# Fitting a helical minibinder to HndA

A surface crowded with glutamates poses a chemical problem: its carboxylates are comfortable in water, and a binder that covers them must offer something in exchange. This site on HndA, a subunit of an NADP-reducing hydrogenase from Blautia, mixed such acids with aromatic and polar side chains on mostly helical ground.

Target sequence: MDQKNKQEQLQEIFSFYQKQPGEQENYRSMLEELQEVYGFLSEEILEQAAEALHIKVTVLSCLVKYSSTLKLAPYQHKIVACTGERCGNKNGLYLLNKLKQELKIDKNGLSKDKKIFLSTQNCLKHCKTSPNIMIDGEIYAHMTEERIMEILKKLGE

Starting minibinder, 85 residues: SPERERAVRRFLRTLRVLRVMLLKNGNLRAAALADDAIRDLKRTRDLRPMGERLAEIMRFYEKPGERDEAIDENLEELERIIRAQ

Computed backbone of the complex, before any changes:
Amino acid sequence: MDQKNKQEQLQEIFSFYQKQPGEQENYRSMLEELQEVYGFLSEEILEQAAEALHIKVTVLSCLVKYSSTLKLAPYQHKIVACTGERCGNKNGLYLLNKLKQELKIDKNGLSKDKKIFLSTQNCLKHCKTSPNIMIDGEIYAHMTEERIMEILKKLGE
Amino acid sequence: SPERERAVRRFLRTLRVLRVMLLKNGNLRAAALADDAIRDLKRTRDLRPMGERLAEIMRFYEKPGERDEAIDENLEELERIIRAQ
């Protein structure tokens, strides 16, 4: 029953966005609605959307990859580690490696329990407070190993 | 009711596209009002206050000449959804 209702909503969404200009902002709006229905944007959902709009699936998956709110997996938290060596942040790679080790990050960026998604970004635009990480859109400045461990404990790891 | 929920979904979709168009047109205040309406409708699923919200959006929307026909079409669709209630 829930699957039948979701399939009906999916077809309504595709019908609507097929009629809209093929612009990235409209693709994002469609993806937001799809995520509200399904919780996350699986490969299967993205393939169906791409087929419905007659575009390549990579157009949609790239939008999800660089979005702060859209997700490809049913994780509960997204951590973005700053790798700001280009911005003078020498400790960024060390903290990234610590996060990978503690969370046992797999090849897809997911923690062992699949609750945390870890990605990287060269600059979070807060270089003066380096090293920084972002968790669910919020910047955490002056990061240390101790603070990382405290944060991971609070996230339920 | 299924019919009312379909109307809410259709209204939300049209509002999202309208917000994009208002932003691209430089109507930042109207776009912010559209964003507020989206947020409220997602929470309440209630179309009854949307008539007043739409009137606010329209007050701050500047319509340049014969341009932005797409914005006008979206506003008309939102009005049709409200009137069908």

All structures and effects on binding described here were computed, and none was measured.

The starting binder faced the target mainly through helix 1. Its Arg9 paired with the target's Glu12, its Arg16 with Glu36 and its Lys24 with Glu23. Binder Arg13 lay across the target's Ile13 and Phe16 while pairing with Glu12 and Glu33. Binder Val17 rested against the target's Phe16 and Gln20, and binder Val20 against Glu25. From helix 2, Lys42 also reached the target's Glu36.

Each mutant was built from, and compared with, the best design so far, called the incumbent. Mutations always refer to the binder.

## Glu77 to Arg

The predicted binding outlook for Glu77 to Arg was neutral. Neither side chain at this helix 4 position kept contact with the target. Reversing a charge can matter near an acidic surface, but this one was probably too distant. The starting design remained the incumbent.

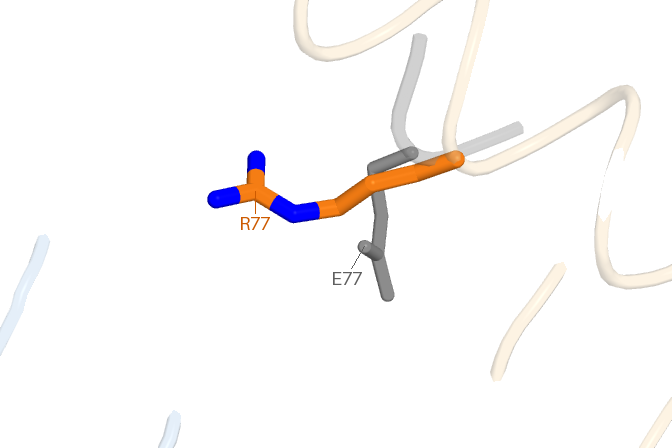
Glu77 to Arg, with no target residue close enough to draw; close-ups show the old side chain in gray, the new in orange and target residues in blue. The close-ups each come from a single predicted structure, whose polar contacts are dashed; a bond that most other predictions lack is treated as absent in the text.

## Lys24 to Phe

Lys24 to Phe against the incumbent gave a large predicted advantage to the incumbent. The helix 1 lysine had formed a salt bridge with Glu23, in a target loop, and the mutant could not be placed reliably on the target. A phenyl ring offers a carboxylate no charged partner, so the lost pairing was a plausible cause. Lys24 stayed.

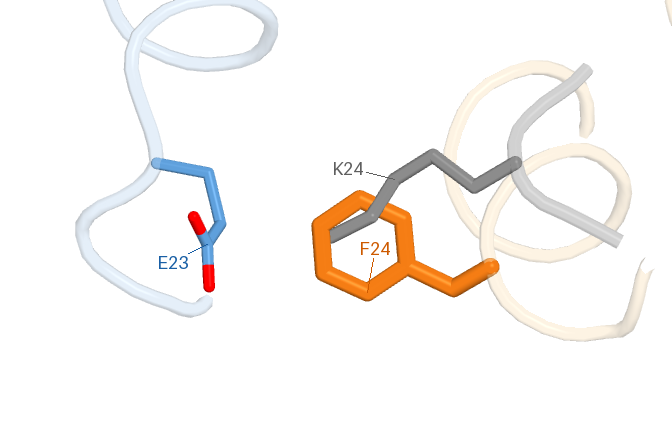
Lys24 to Phe, shown with the target's Glu23.

## Arg9 to Ile and Arg16 to Tyr

With Arg9 to Ile and Arg16 to Tyr, modelled binding moved sharply downward. In helix 1, Arg9 had met the target's Gln9 and Glu12, and Arg16 its Ser29 and Glu36. No trustworthy arrangement emerged for the mutant. Removing both positive charges may have cost too much attraction, though the blame could not be divided. Both mutations were dropped.

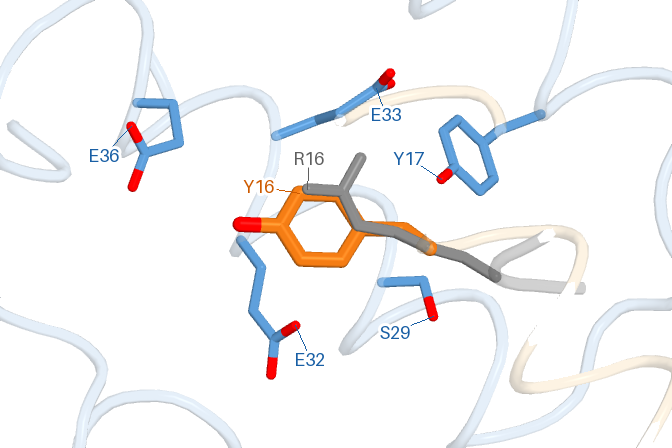
Arg16 to Tyr, shown with the target's Tyr17, Ser29, Glu32, Glu33 and Glu36.

## Arg6 to Lys

At a quick look, Arg6 to Lys seemed neutral for predicted binding. Both side chains only grazed the target's Glu12 from early in helix 1. Keeping the charge at so peripheral a contact apparently changed little, and the incumbent stood.

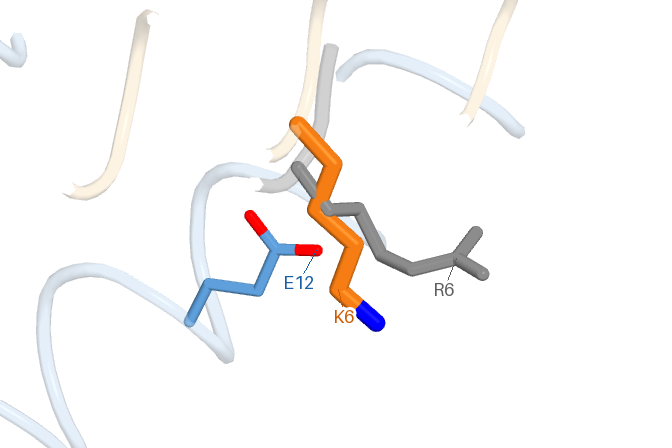
Arg6 to Lys, shown with the target's Glu12.

## Leu23 to Arg

With Leu23 to Arg, predicted binding went up. The helix 1 leucine had made no lasting target contact, whereas arginine just reached the target's Glu25. So faint a contact hardly explained the gain, although a polar side chain may have suited this acidic neighborhood better than a greasy one. The mutant became the incumbent.

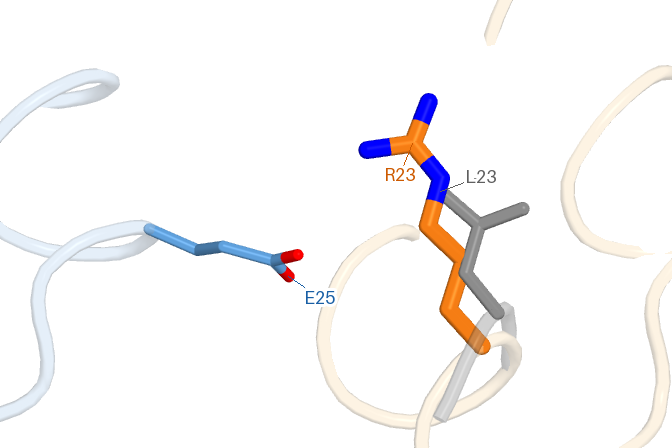
Leu23 to Arg, shown with the target's Glu25.

## Val20 to Ala

When Val20 to Ala was introduced, binding was expected to stay about the same. Alanine still rested against the target's Glu25 from helix 1. Binder Arg23 gained a salt bridge to that glutamate, while binder Lys24 lost its packing against the target's Glu23. Valine's extra bulk seemed dispensable, but the mutation was not kept.

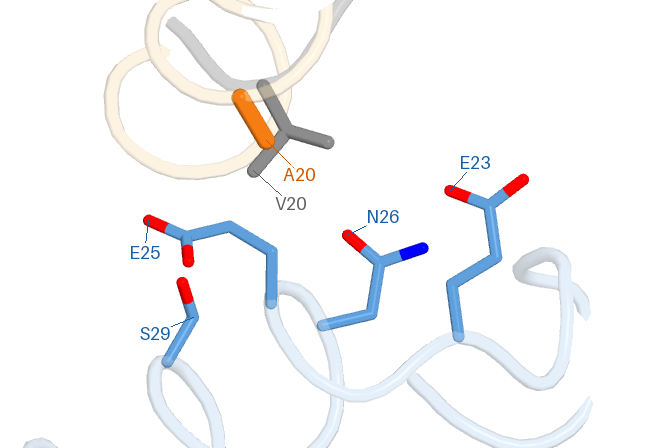
Val20 to Ala, shown with the target's Glu23, Glu25, Asn26 and Ser29.

## Arg16 to Lys and Met21 to Gln

The predicted outlook for Arg16 to Lys with Met21 to Gln was positive. In the incumbent, Arg16 had touched the target's Ser29 and paired with Glu32 and Glu36; lysine kept only the Glu32 bridge. Further along helix 1, glutamine skimmed the target's Gln20 as methionine had.

The surrounding contacts rearranged. Binder Arg19 switched from the target's Glu32 to Glu25, binder Thr14 settled against Phe16, and binder Val20 reached Glu23. Binder Arg13 lost its packing against the target's Glu33, and binder Lys42 lost its bridge to Glu36. The helix may have seated better overall, but neither mutation could be credited alone. Both were carried forward.

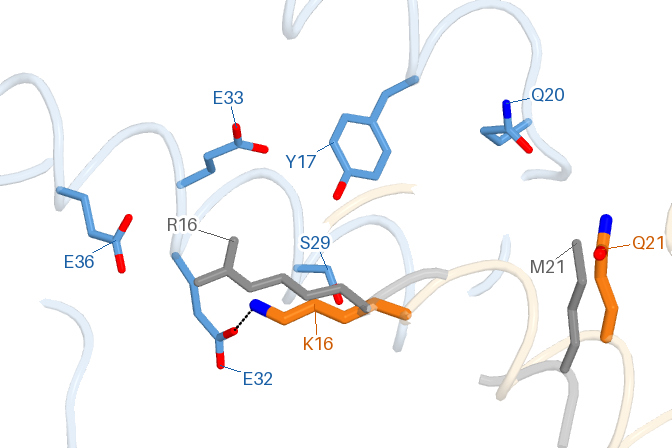
Arg16 to Lys and Met21 to Gln, shown with the target's Tyr17, Gln20, Ser29, Glu32, Glu33 and Glu36.

## Arg10 to Ala

Arg10 to Ala against the incumbent was a predicted tie. Neither residue engaged the target consistently, though binder Arg6 now leaned against the target's Glu12. Being on helix 1 evidently did not make every arginine important. Arg10 stayed.

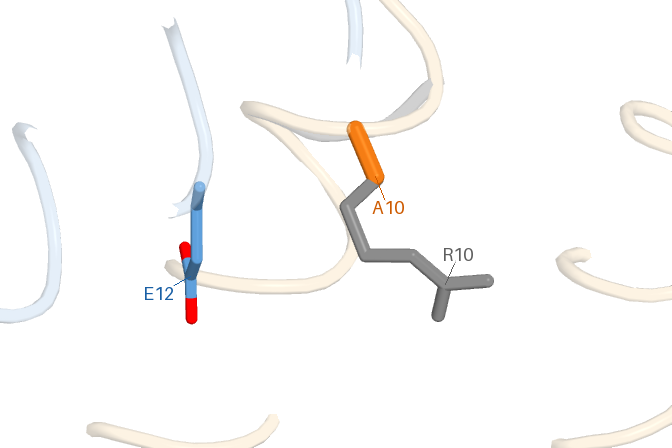
Arg10 to Ala, shown with the target's Glu12.

## Ala70 to Val

After Ala70 to Val, modelled binding moved upward. Alanine in helix 4 had made no persistent contact, but valine lay against Pro21 in the target's loop. Binder Asn74 also gained a hydrogen bond to the target's Gln20, and binder Arg13 regained its packing against Glu33. Valine's branched hydrocarbon suits a proline ring and probably gave the binder a foothold outside helix 1. This mutant became the incumbent.

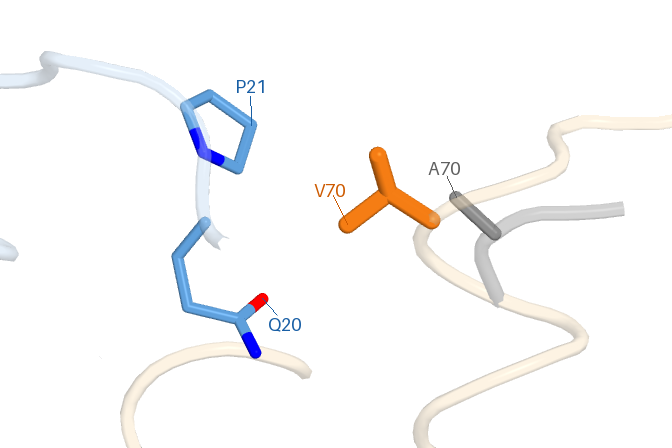
Ala70 to Val, shown with the target's Gln20 and Pro21.

## Val70 to Pro

Val70 to Pro seemed to hurt predicted binding. The contact with the target's Pro21 disappeared. Proline is nonpolar, but its side chain curls back onto the backbone, and it lacks the amide hydrogen used in helical hydrogen bonding. Poor reach or a disturbed helix 4 could explain the loss. Val70 was retained.

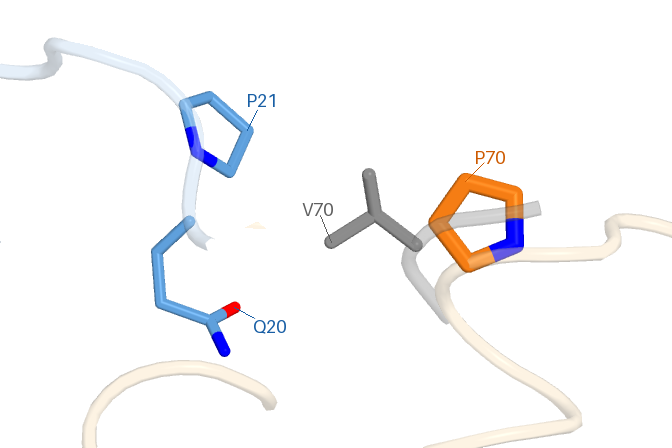
Val70 to Pro, shown with the target's Gln20 and Pro21.

## Arg13 to Ser

With Arg13 to Ser, predicted binding went down. From the middle of helix 1, arginine had lain against the target's Phe16, Tyr17 and Glu33 and formed a salt bridge with the last. Serine still touched Phe16 and hydrogen-bonded to Tyr17 and Glu33. Binder Arg9 gained a hydrogen bond to the target's Gln9, and binder Arg10 reached Phe16.

These contacts did not compensate. Arginine probably fitted because it combines a long stem for the aromatic rings with a charged tip for the acid. The incumbent held.

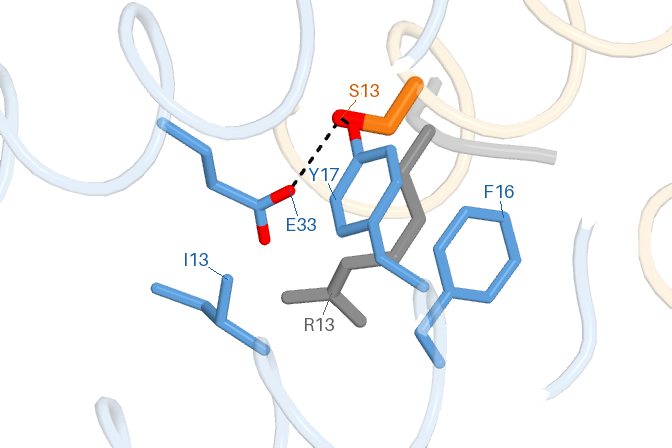
Arg13 to Ser, shown with the target's Ile13, Phe16, Tyr17 and Glu33.

## Arg9 to Tyr and Arg13 to Gln

When Arg9 to Tyr and Arg13 to Gln were introduced, binding was expected to weaken greatly. Arg9 had rested on the target's Gln9, and Arg13 on the aromatic patch and Glu33. The mutant's placement was too uncertain to read contacts from. Losing the charge at 13 was a suspect, given the serine result, but tyrosine's bulk could also have contributed. Neither mutation was kept.

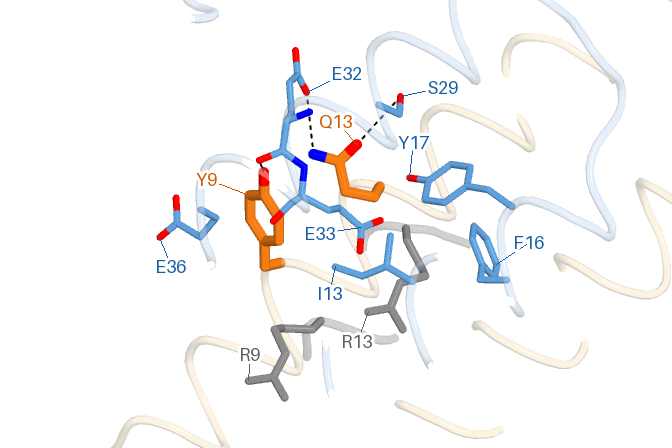
Arg13 to Gln and Arg9 to Tyr, shown with the target's Ile13, Phe16, Tyr17, Ser29, Glu32, Glu33 and Glu36.

## Arg23 to Ser and Asn74 to Glu

The predicted outlook for Arg23 to Ser with Asn74 to Glu was negative. Serine gave up the salt bridge that Arg23 by now made with the target's Glu25. On helix 4, glutamate only brushed the target's Gln20, where asparagine had formed a hydrogen bond. Either loss could have mattered, as could making the binder more negative beside an acidic target. The pair was discarded.

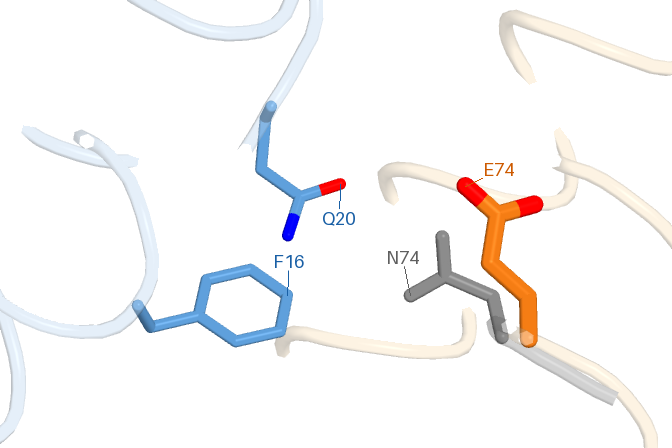
Asn74 to Glu, shown with the target's Phe16 and Gln20.

## Pro2 to Glu

Pro2 to Glu came out level with the incumbent in predicted binding. Proline at the start of helix 1 had stayed clear of the target, and glutamate made only glancing contact with the target's Asn5. An acid was apparently tolerable this far out. Pro2 stayed.

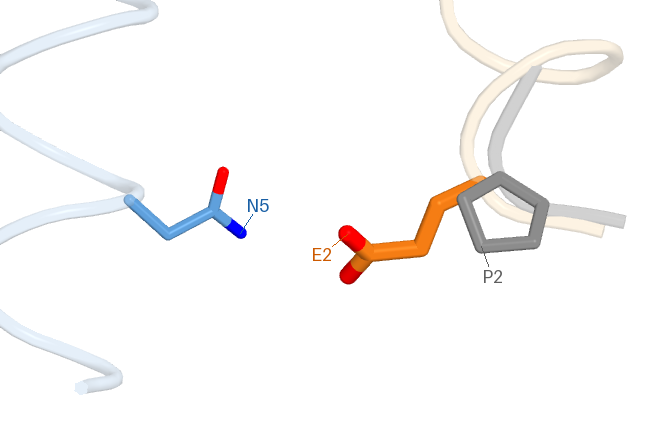
Pro2 to Glu, shown with the target's Asn5.

## Arg9 to Asn

After Arg9 to Asn, modelled binding moved neither up nor down. Asparagine left the target's Gln9 and just brushed Glu33. Meanwhile, binder Arg10 took over from Arg6 in pairing with the target's Glu12. Position 9 therefore did not appear to need arginine, perhaps because its neighbors could serve that acid. The incumbent was unchanged.

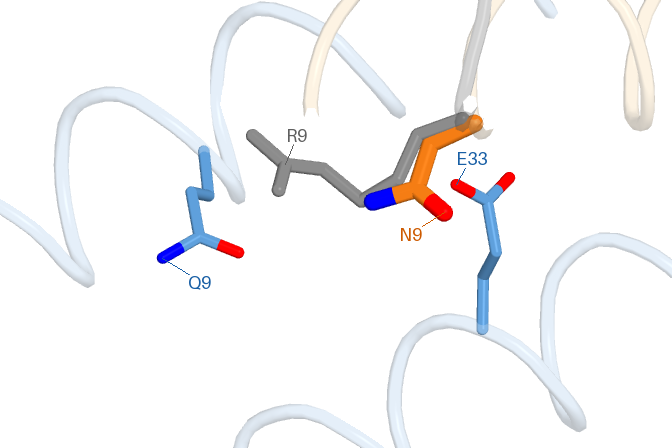
Arg9 to Asn, shown with the target's Gln9 and Glu33.

## Arg23 to Thr

Arg23 to Thr seemed neutral for predicted binding. Threonine lost the salt bridge with the target's Glu25 and made no replacement contact. The bridge thus looked optional, and the earlier gain here may have come from removing leucine. The result also cast suspicion on Asn74 to Glu in the earlier pair, without settling it, since serine and threonine differ. Arg23 stayed.

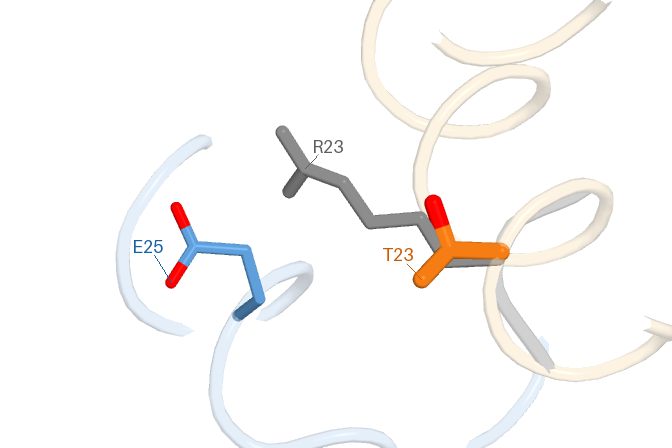
Arg23 to Thr, shown with the target's Glu25.

## Arg13 to Asp and Val20 to Leu

With Arg13 to Asp and Val20 to Leu, predicted binding went far down. The binder adopted a different pose. Aspartate kept only a marginal contact with the target's Phe16, losing Tyr17 and Glu33. Leucine met the target's Phe16, Tyr17, Gln20 and Asn26, in place of valine's Glu23 and Glu25. Repulsion between aspartate and Glu33 was a plausible cause, though leucine's size may also have displaced the helix. Both were rejected.

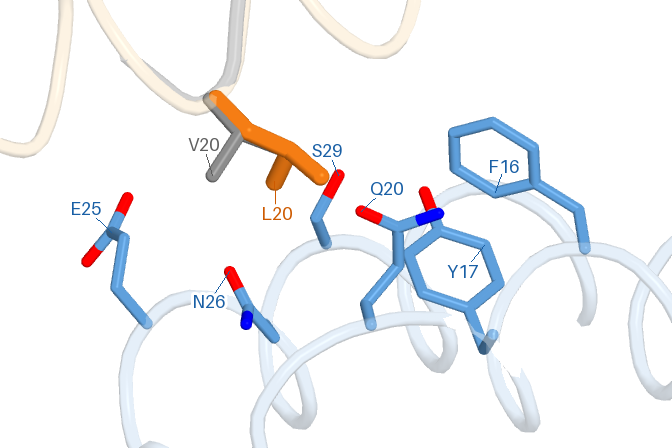
Val20 to Leu, with the old binder laid onto the new pose, shown with the target's Phe16, Tyr17, Gln20, Glu25, Asn26 and Ser29.

## Val17 to Tyr and Asn74 to Ser

When Val17 to Tyr and Asn74 to Ser were introduced, binding was expected to weaken substantially. Tyrosine kept valine's contacts with the target's Phe16 and Gln20 and added a hydrogen bond to Gln20, while serine lost asparagine's bond to that residue.

The pose shifted. Binder Thr14 left the target's Phe16, and binder Lys16 left Glu32. Binder Arg6 traded the target's Glu12 for Glu8, binder Arg9 took up Glu12, and binder Arg13 reached Ile13. The large ring may have pushed helix 1 out of position, but its effect could not be separated from the serine's. The incumbent stood.

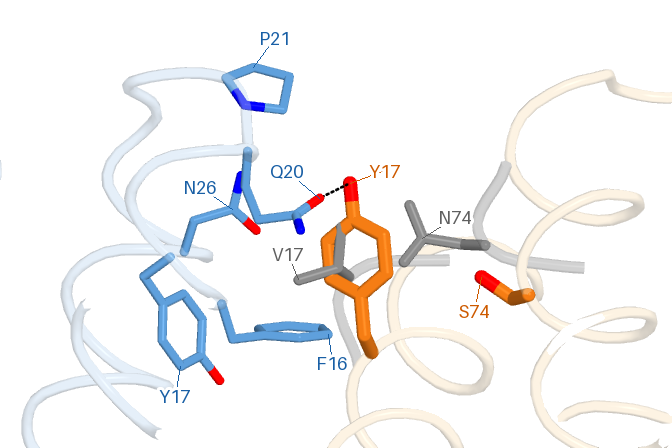
Val17 to Tyr and Asn74 to Ser, shown with the target's Phe16, Tyr17, Gln20, Pro21 and Asn26.

## The final design

The best design carried Leu23 to Arg, Arg16 to Lys, Met21 to Gln and Ala70 to Val. Its predicted binding was far better than that of the start, and its interface was modelled with confidence.

Final sequence: SPERERAVRRFLRTLKVLRVQLRKNGNLRAAALADDAIRDLKRTRDLRPMGERLAEIMRFYEKPGERDEVIDENLEELERIIRAQ

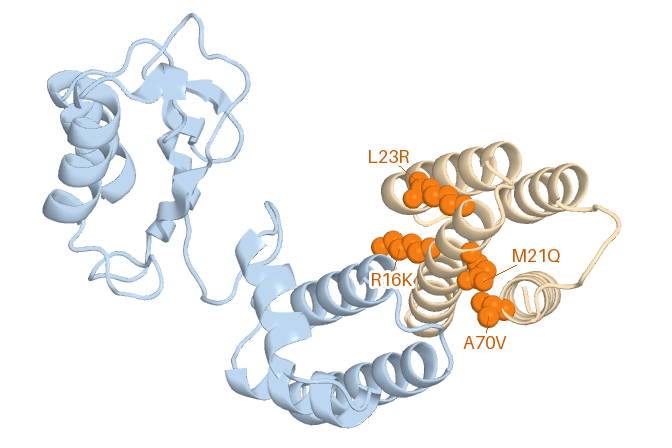
The final complex, with the target in pale blue, the binder in pale orange and side chains that differ from the start as orange spheres.

## What this target wants

The predictions favored a positively charged helix 1 with compact side chains between the charges. The clearest needs were binder Arg13, spanning the target's Phe16, Tyr17 and Glu33, and binder Lys24, paired with the target's Glu23. Binder Arg6, Lys16 and Arg19 served the target's Glu12, Glu32 and Glu25, respectively, while binder Thr14 and Val17 covered Phe16. On helix 4, the predictions favored valine at 70 against the target's Pro21, with Asn74 hydrogen-bonding to its Gln20.

There was room for variation at binder position 9 (arginine or asparagine), 20 (valine or alanine) and 23 (arginine or threonine), and little sensitivity to the mutations tried at 2, 10 and 77. The predictions argued against stripping the charge from 13 or 24 and against proline at 70. Less certainly, because these came only in paired mutants, they also disfavored bulkier residues at 17 and 20, tyrosine at 9 or 16, and acids at 13 or 74.